Interviewer: The target is a bacterial universal stress protein: MVKYTHILVASDFTDNSGMVIKKAEELAKQMGSHLSLLHVVEPLPGYGYAFVGSAEIELQLVEEAKRQLAKLGKQLNVKDNDQYVEVGPTKIEITRVAEEIGADLIIVGSHGRHGLSNLLGSTANAVIHNADCDVLTVRLKDKI

The starting nanobody is: EVQLVESGGGLVQAGGSLRLSCVASGIYYPSYRRAWYRQPPGNERDWVATIFLEAPIYADSVKGRFTVSRDNAKNTLYLQMNSLEPEDTATYYCWDNLHNIWGQGTLVTVSS

Co-folded model of the target and the binder:
Amino acid sequence: MVKYTHILVASDFTDNSGMVIKKAEELAKQMGSHLSLLHVVEPLPGYGYAFVGSAEIELQLVEEAKRQLAKLGKQLNVKDNDQYVEVGPTKIEITRVAEEIGADLIIVGSHGRHGLSNLLGSTANAVIHNADCDVLTVRLKDKI
Amino acid sequence: EVQLVESGGGLVQAGGSLRLSCVASGIYYPSYRRAWYRQPPGNERDWVATIFLEAPIYADSVKGRFTVSRDNAKNTLYLQMNSLEPEDTATYYCWDNLHNIWGQGTLVTVSS
Repeated sequence: MVKYTHILVASDFTDNSGMVIKKAEELAKQMGSHLSLLHVVEPLPGYGYAFVGSAEIELQLVEEAKRQLAKLGKQLNVKDNDQYVEVGPTKIEITRVAEEIGADLIIVGSHGRHGLSNLLGSTANAVIHNADCDVLTVRLKDKI
Repeated sequence: EVQLVESGGGLVQAGGSLRLSCVASGIYYPSYRRAWYRQPPGNERDWVATIFLEAPIYADSVKGRFTVSRDNAKNTLYLQMNSLEPEDTATYYCWDNLHNIWGQGTLVTVSS
């Protein structure tokens, strides 16, 4: 019996072991789920308001993120139209995109118990707290 | 507890070269995105270069003259600066996206 119809995987490209990707692929295959990918590009510090050319820099970051996400999409057989690159705060954009595309499961990586980066730990916690759908956190191995 | 320390700055003649290093210490996770900024005397901090995983991106003013790279085994970000001009005079800072921290800076002075 399939419980999830549309799975959104949010990647920050730190899953060197491929555990998040492998689990997402297995779940999608088992349930017959549609699979989408997301990466969120956070703006460079100091560039949001005052500098000529900040939009150009953001375009270059987005284009690079699209290239990197496309590599992941090839591994997962996810078409370009199901790959999303957004600019903004990661914790906000993950939940916003999930709502817009009608995802009923969000998959994120979670670095171990050390929580040494508030960005990575706070992202998973914020997504769990704010999402309107189920969230699966995949434990990432530290130190690879 | 994570700290970034820049080094390699100094005084150099126009047309010369310098290599800056930024070593991360403490409990550090390799970041997918790291950057160099610079602050010329009396001016605001400007973006210089970003490395996104292994892909370098440069400000137009340094493209072709500067090369950003990194060694994840040493937690070190590098900036190779060639064909230096007096306008490159600045304090150079490194930044780490994942930890959202800045180094203390290293001064580069390019004399004409």

Designer: All structures and binding effects discussed here are computed, not measured.

Interviewer: Numbering each chain sequentially, the first round puts valine in place of binder Ile57, which touches target Gln60 and Leu61. What happens?

Designer: It is predicted to be neutral, so the starting design remains the incumbent. Valine keeps only the Gln60 contact, while binder Tyr32 picks up target Phe13. A smaller hydrophobic residue seems sufficient.

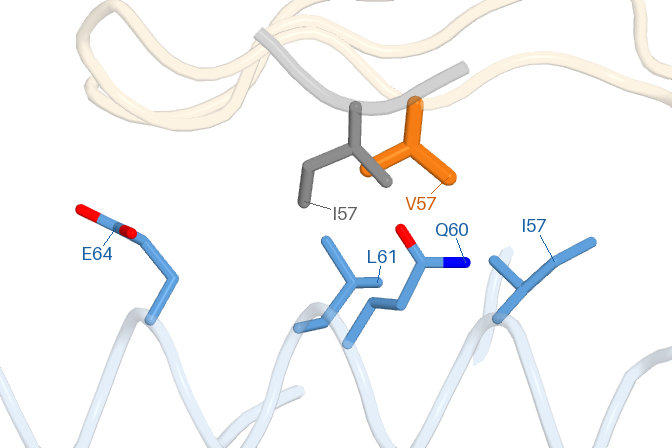
Valine (orange) in place of binder Ile57 (gray), with target Gln60 and Leu61 (blue). In every panel, a dashed line is a polar contact in that particular model; the description keeps to bonds found in a majority of the models.

Interviewer: What about lysine in place of binder Arg33 and leucine in place of Phe52?

Designer: The arginine hydrogen-bonds to the backbone of target Glu42, and the phenylalanine rests on target Phe13, Glu64 and Ala65. The pair matches the incumbent in silico and is not kept. Lysine preserves the bond and adds target Leu44, while leucine meets target Leu61 and Glu64. Conserving charge and hydrophobicity may explain the tolerance.

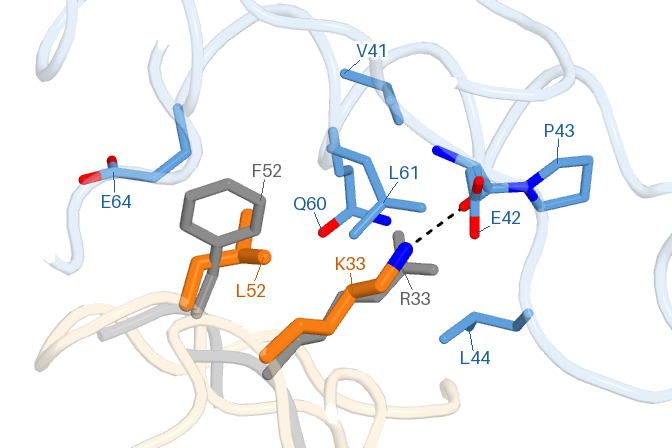
Lysine and leucine in place of binder Arg33 and Phe52, with target Glu42, Leu44, Leu61 and Glu64.

Interviewer: And tyrosine in place of that same Phe52?

Designer: The prediction is neutral, and phenylalanine stays. Tyrosine hydrogen-bonds to target His39 and touches Val41, Leu61 and Glu64. The new bond may only repay the cost of stripping water from the hydroxyl.

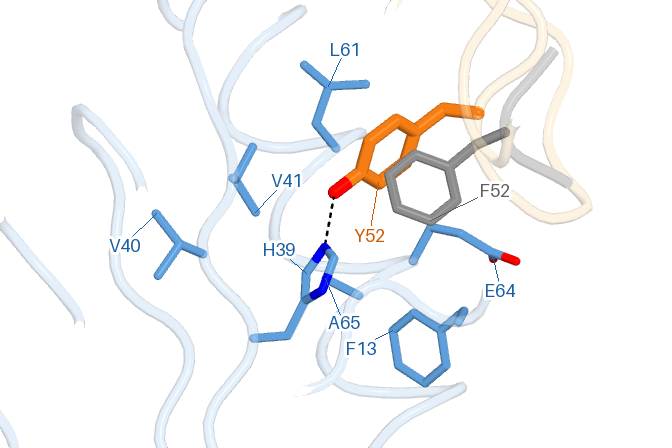
Tyrosine in place of binder Phe52, with target His39, Val41, Leu61 and Glu64.

Interviewer: Suppose the binder takes proline in place of Phe52, plus phenylalanine in place of Thr50, which grazes target Leu44 and Leu61?

Designer: That underperforms badly in silico, with no reliable bound structure. Proline might distort the backbone, or the new ring might crowd the interface, but their effects cannot be separated.

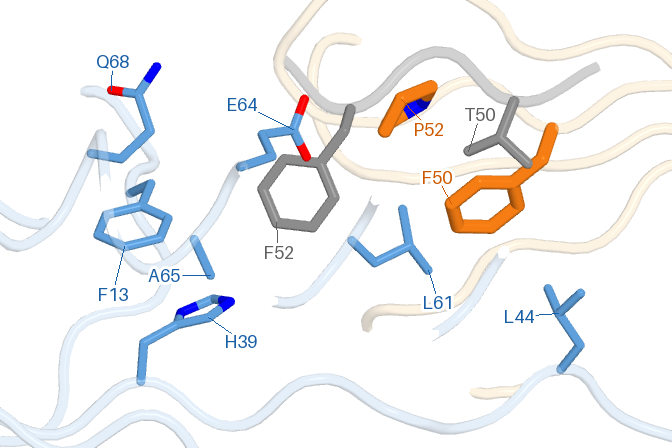
Phenylalanine and proline in place of binder Thr50 and Phe52, with target Phe13, Leu44, Leu61 and Glu64.

Interviewer: Next come methionine in place of binder Tyr29 and arginine in place of Trp95. The originals contact target Asp142 and Pro45, respectively.

Designer: Together they are predicted to be strongly deleterious, and the binder cannot be placed with confidence. Losing either ring could matter, as could putting a charge against the nonpolar proline.

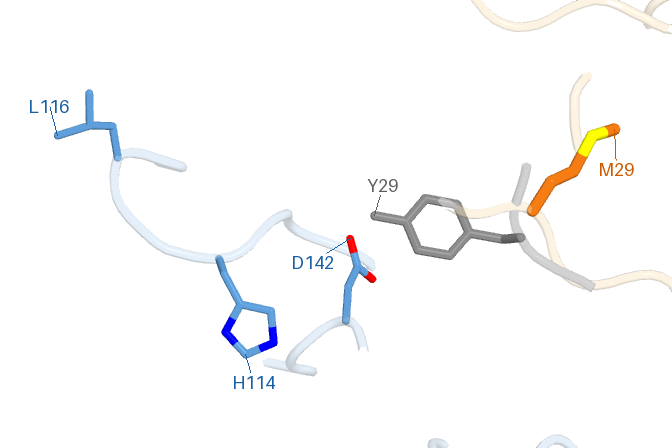
Methionine in place of binder Tyr29, with target His114, Leu116 and Asp142.

Interviewer: How does isoleucine fare in place of binder Asn97, which only brushes target Glu42?

Designer: It underperforms by a wide margin in silico, leaving the binding geometry uncertain. So faint a contact does not explain that. Perhaps the CDR3 loop needs a polar residue here, or cannot accommodate branching next to its backbone.

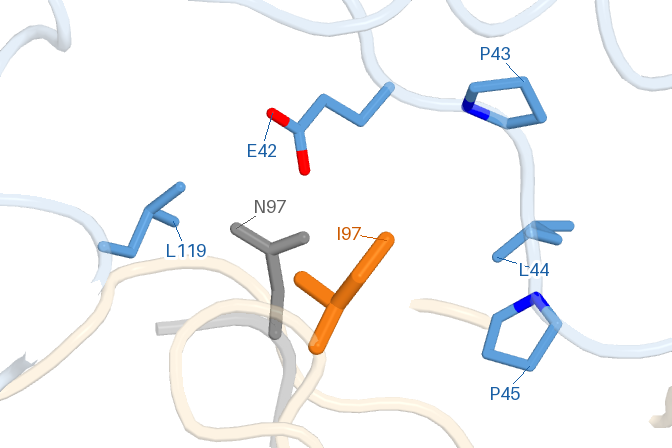
Isoleucine in place of binder Asn97, overlaid on the incumbent's pose, with target Glu42 and Pro43.

Interviewer: What if phenylalanine in place of binder Tyr29, against target Asp142, accompanies valine in place of binder Ile57, against target Gln60 and Leu61?

Designer: The predicted effect is severely deleterious, and no dependable complex emerges. Valine alone is neutral, so suspicion falls on the missing tyrosine hydroxyl, though a combined effect is possible. The starting contacts show no bond from that hydroxyl to explain it.

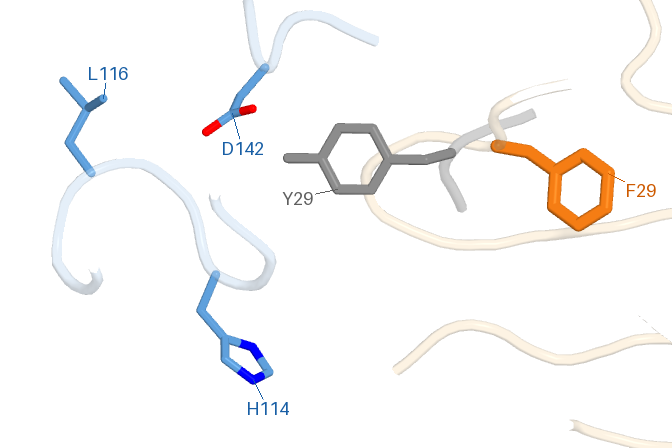
Phenylalanine in place of binder Tyr29, with target His114, Leu116 and Asp142.

Interviewer: Now take leucine in place of binder Ala55 and glutamine in place of Asn97.

Designer: The alanine sits against target Glu64, and the asparagine skims target Glu42. This variant outperforms the start in silico and becomes the incumbent. Both new residues keep the same partners, so the contacts reveal little. Leucine may cover more of Glu64's carbon chain while glutamine preserves polarity, but neither can be credited alone.

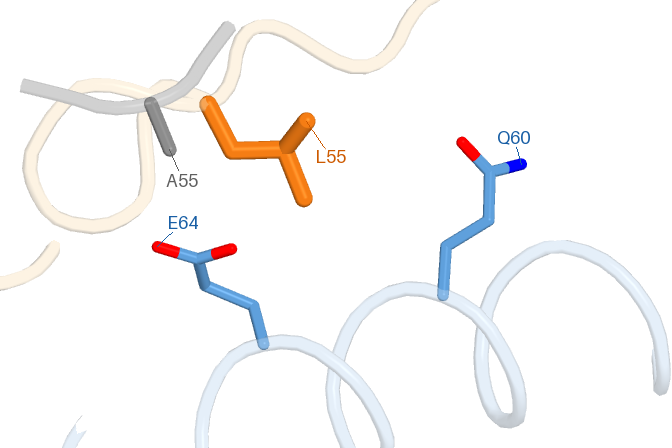
Leucine in place of binder Ala55, with target Gln60 and Glu64.

Interviewer: Binder Ile57 now touches the target's own Ile57, Gln60 and Leu61. What does aspartate do in its place?

Designer: It is predicted to be highly deleterious, with no trustworthy placement. Burying a carboxylate against this largely hydrophobic helix face is probably costly.

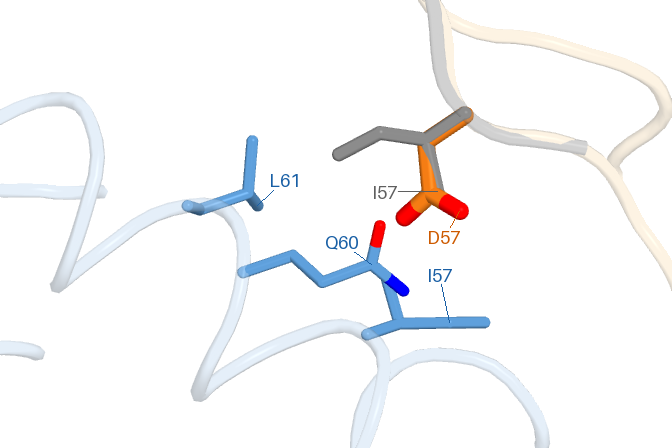
Aspartate in place of binder Ile57, overlaid on the incumbent's pose, with target Ile57, Gln60 and Leu61.

Interviewer: And glutamate in place of binder Ile57, facing the same residues?

Designer: It also underperforms heavily in silico and yields no convincing complex. Extra length brings no rescue, which suggests that charge is the trouble.

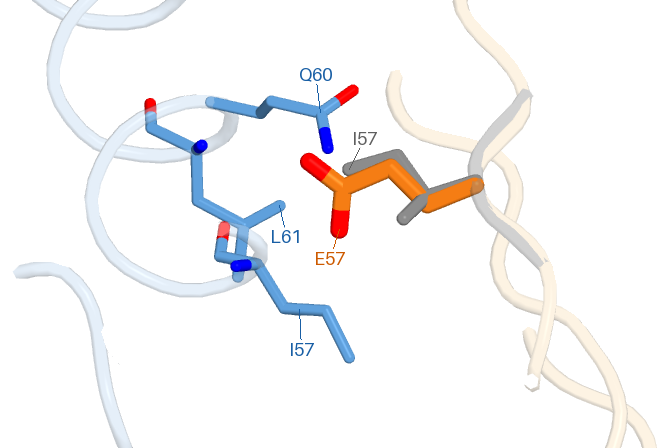
Glutamate in place of binder Ile57, overlaid on the incumbent's pose, with target Ile57, Gln60 and Leu61.

Interviewer: What about phenylalanine in place of binder Leu53, which contacts target Phe13 and Gln68?

Designer: That substitution is predicted to be beneficial and is carried forward. The ring retains both partners and adds target Glu64, although binder Tyr29 loses target His111. A broad aromatic face plausibly fills the space between the target's Phe13 and its helix better.

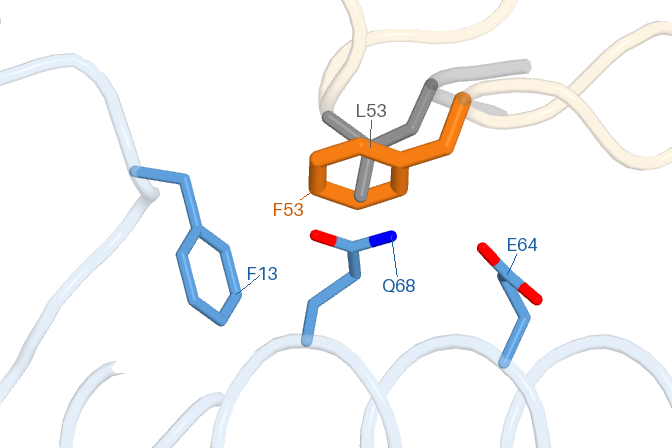
Phenylalanine in place of binder Leu53, with target Phe13, Glu64 and Gln68.

Interviewer: This round puts tyrosine in place of binder His99, which has no consistent partner on the target.

Designer: In silico it outperforms the incumbent and takes over. Tyrosine lies against target Gly115 and Leu116. Binder Tyr28 also gains target His114, and binder Tyr29 regains target His111 and hydrogen-bonds to the Gly112 backbone. The larger ring may help seat both CDR1 and CDR3 on this target loop.

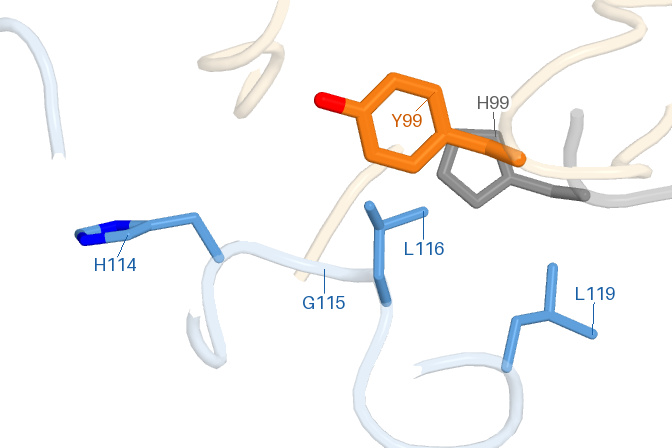
Tyrosine in place of binder His99, with target His114, Gly115 and Leu116.

Interviewer: What follows from leucine in place of binder Arg33 and tyrosine in place of Leu98?

Designer: Beforehand, the arginine bonds to target Glu42's backbone, and binder Leu98 touches target Thr14 and Leu116. The pair is predicted to be beneficial, and both are kept. The binder shifts, with Leu33 against target Leu44, while binder Tyr98 touches target Thr14 and hydrogen-bonds to the Asp12 backbone. Binder Glu44 gains target Tyr47, but some loop contacts go, including the bond to target Gly112. The new packing and bond may outweigh those losses, though each substitution's share is unknown.

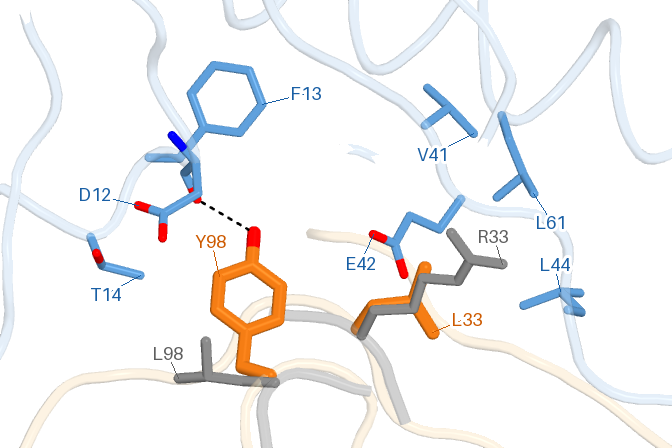
Leucine and tyrosine in place of binder Arg33 and Leu98, with target Asp12, Thr14, Glu42 and Leu44.

Interviewer: Consider aspartate in place of binder Pro30 and methionine in place of Tyr32. The originals meet target Asn16 and Phe13, respectively.

Designer: The result is level in silico, so neither is adopted. Aspartate forms a salt bridge with target Lys143, and methionine keeps the Phe13 contact. Binder Tyr98 switches its hydrogen bond from target Asp12 to His111, and binder Phe53 loses target Glu64. Gains and losses may simply cancel.

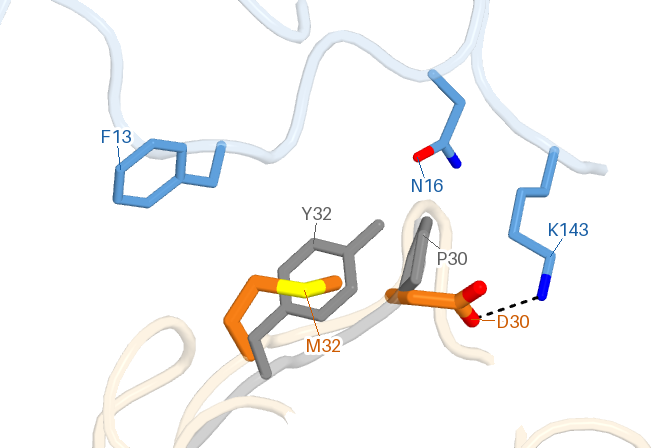
Aspartate and methionine in place of binder Pro30 and Tyr32, with target Phe13, Asn16 and Lys143.

Interviewer: How about leucine in place of binder Ile57, currently against target Gln60 and Leu61?

Designer: It is predicted to be neutral, and isoleucine stays. Leucine holds both contacts and reaches target Ile57. Hydrophobic character appears to matter more here than exact shape.

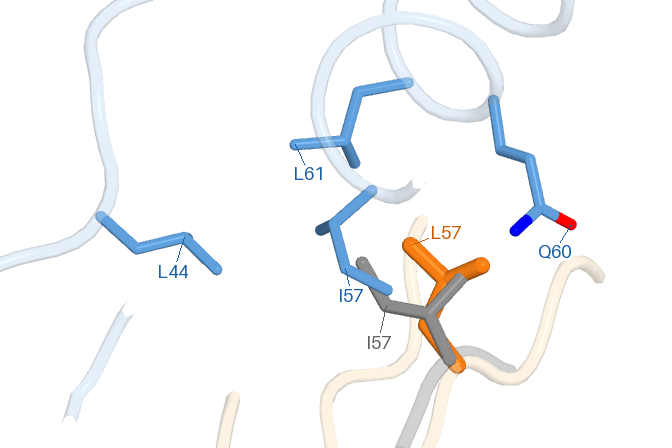
Leucine in place of binder Ile57, with target Ile57, Gln60 and Leu61.

Interviewer: And methionine in place of binder Phe53, which spans target Phe13, Glu64 and Gln68?

Designer: The variant underperforms sharply in silico. Methionine retains only Gln68, the binder shifts, and its Tyr98 loses the bond to target Asp12. A flexible chain probably braces this arrangement less well than a rigid ring.

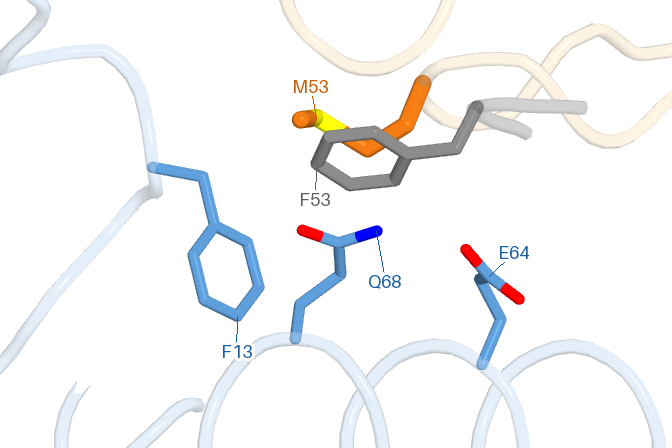
Methionine in place of binder Phe53, with target Phe13, Glu64 and Gln68.

Interviewer: What about tyrosine in place of binder Leu55 and methionine in place of Ile101?

Designer: The leucine covers target Gln60 and Glu64, and the isoleucine touches target Leu116. The combination is predicted to be deleterious and is dropped. Tyrosine hydrogen-bonds to Gln60 and keeps Glu64, but methionine finds no lasting partner. Binder Leu33, Phe53 and Tyr98 also lose contacts, which may outweigh the gains. Either substitution could be responsible.

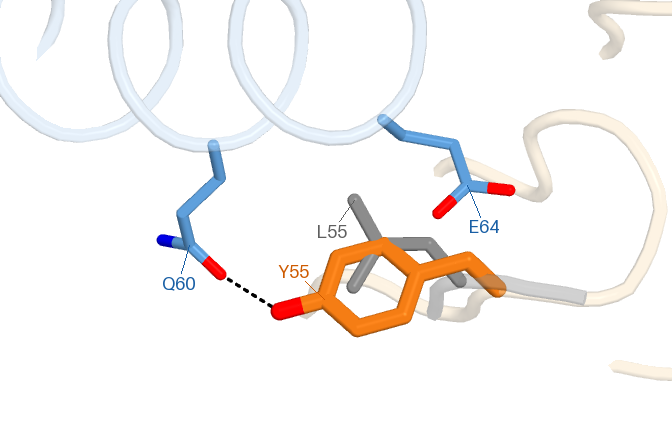
Tyrosine in place of binder Leu55, with target Gln60 and Glu64.

Interviewer: Which design comes out best overall?

Designer: The one carrying Leu33, Phe53, Leu55, Gln97, Tyr98 and Tyr99, which far outperforms the start in silico and has a confidently predicted interface: EVQLVESGGGLVQAGGSLRLSCVASGIYYPSYLRAWYRQPPGNERDWVATIFFELPIYADSVKGRFTVSRDNAKNTLYLQMNSLEPEDTATYYCWDQYYNIWGQGTLVTVSS

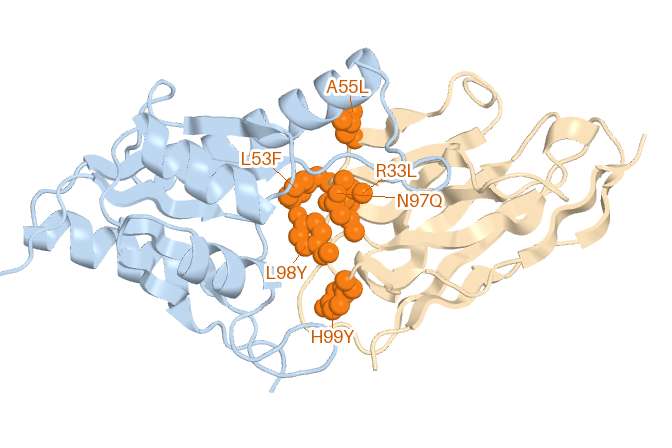
The final complex, with the target pale blue, the binder pale orange and side chains that differ from the start as orange spheres.

Interviewer: So what does this target want from a binder?

Designer: The predictions favor a hydrophobic CDR2 against the target's Phe13 and its helix from Gln60 to Gln68. On the binder, that means phenylalanine at 53, a ring or possibly leucine at 52, and an aliphatic residue at 57. Leu55 is favored together with polar Gln97.

Against the target's loops, they favor binder Tyr99 on target Leu116, keeping binder Tyr29 by target Thr14 and His111, and pairing binder Leu33 with Tyr98 to reach target Leu44 and Asp12. In the model, the binder's unchanged Tyr37, Trp47 and Trp95 hold the region around target Leu44 and Pro45.

They argue against negative charge at binder position 57, isoleucine at 97 and methionine at 53. With less certainty about the culprit, they also disfavor replacing Tyr29 or Trp95, combining Phe50 with Pro52, and combining Tyr55 with Met101. An added hydrogen bond or salt bridge does not by itself promise better predicted binding.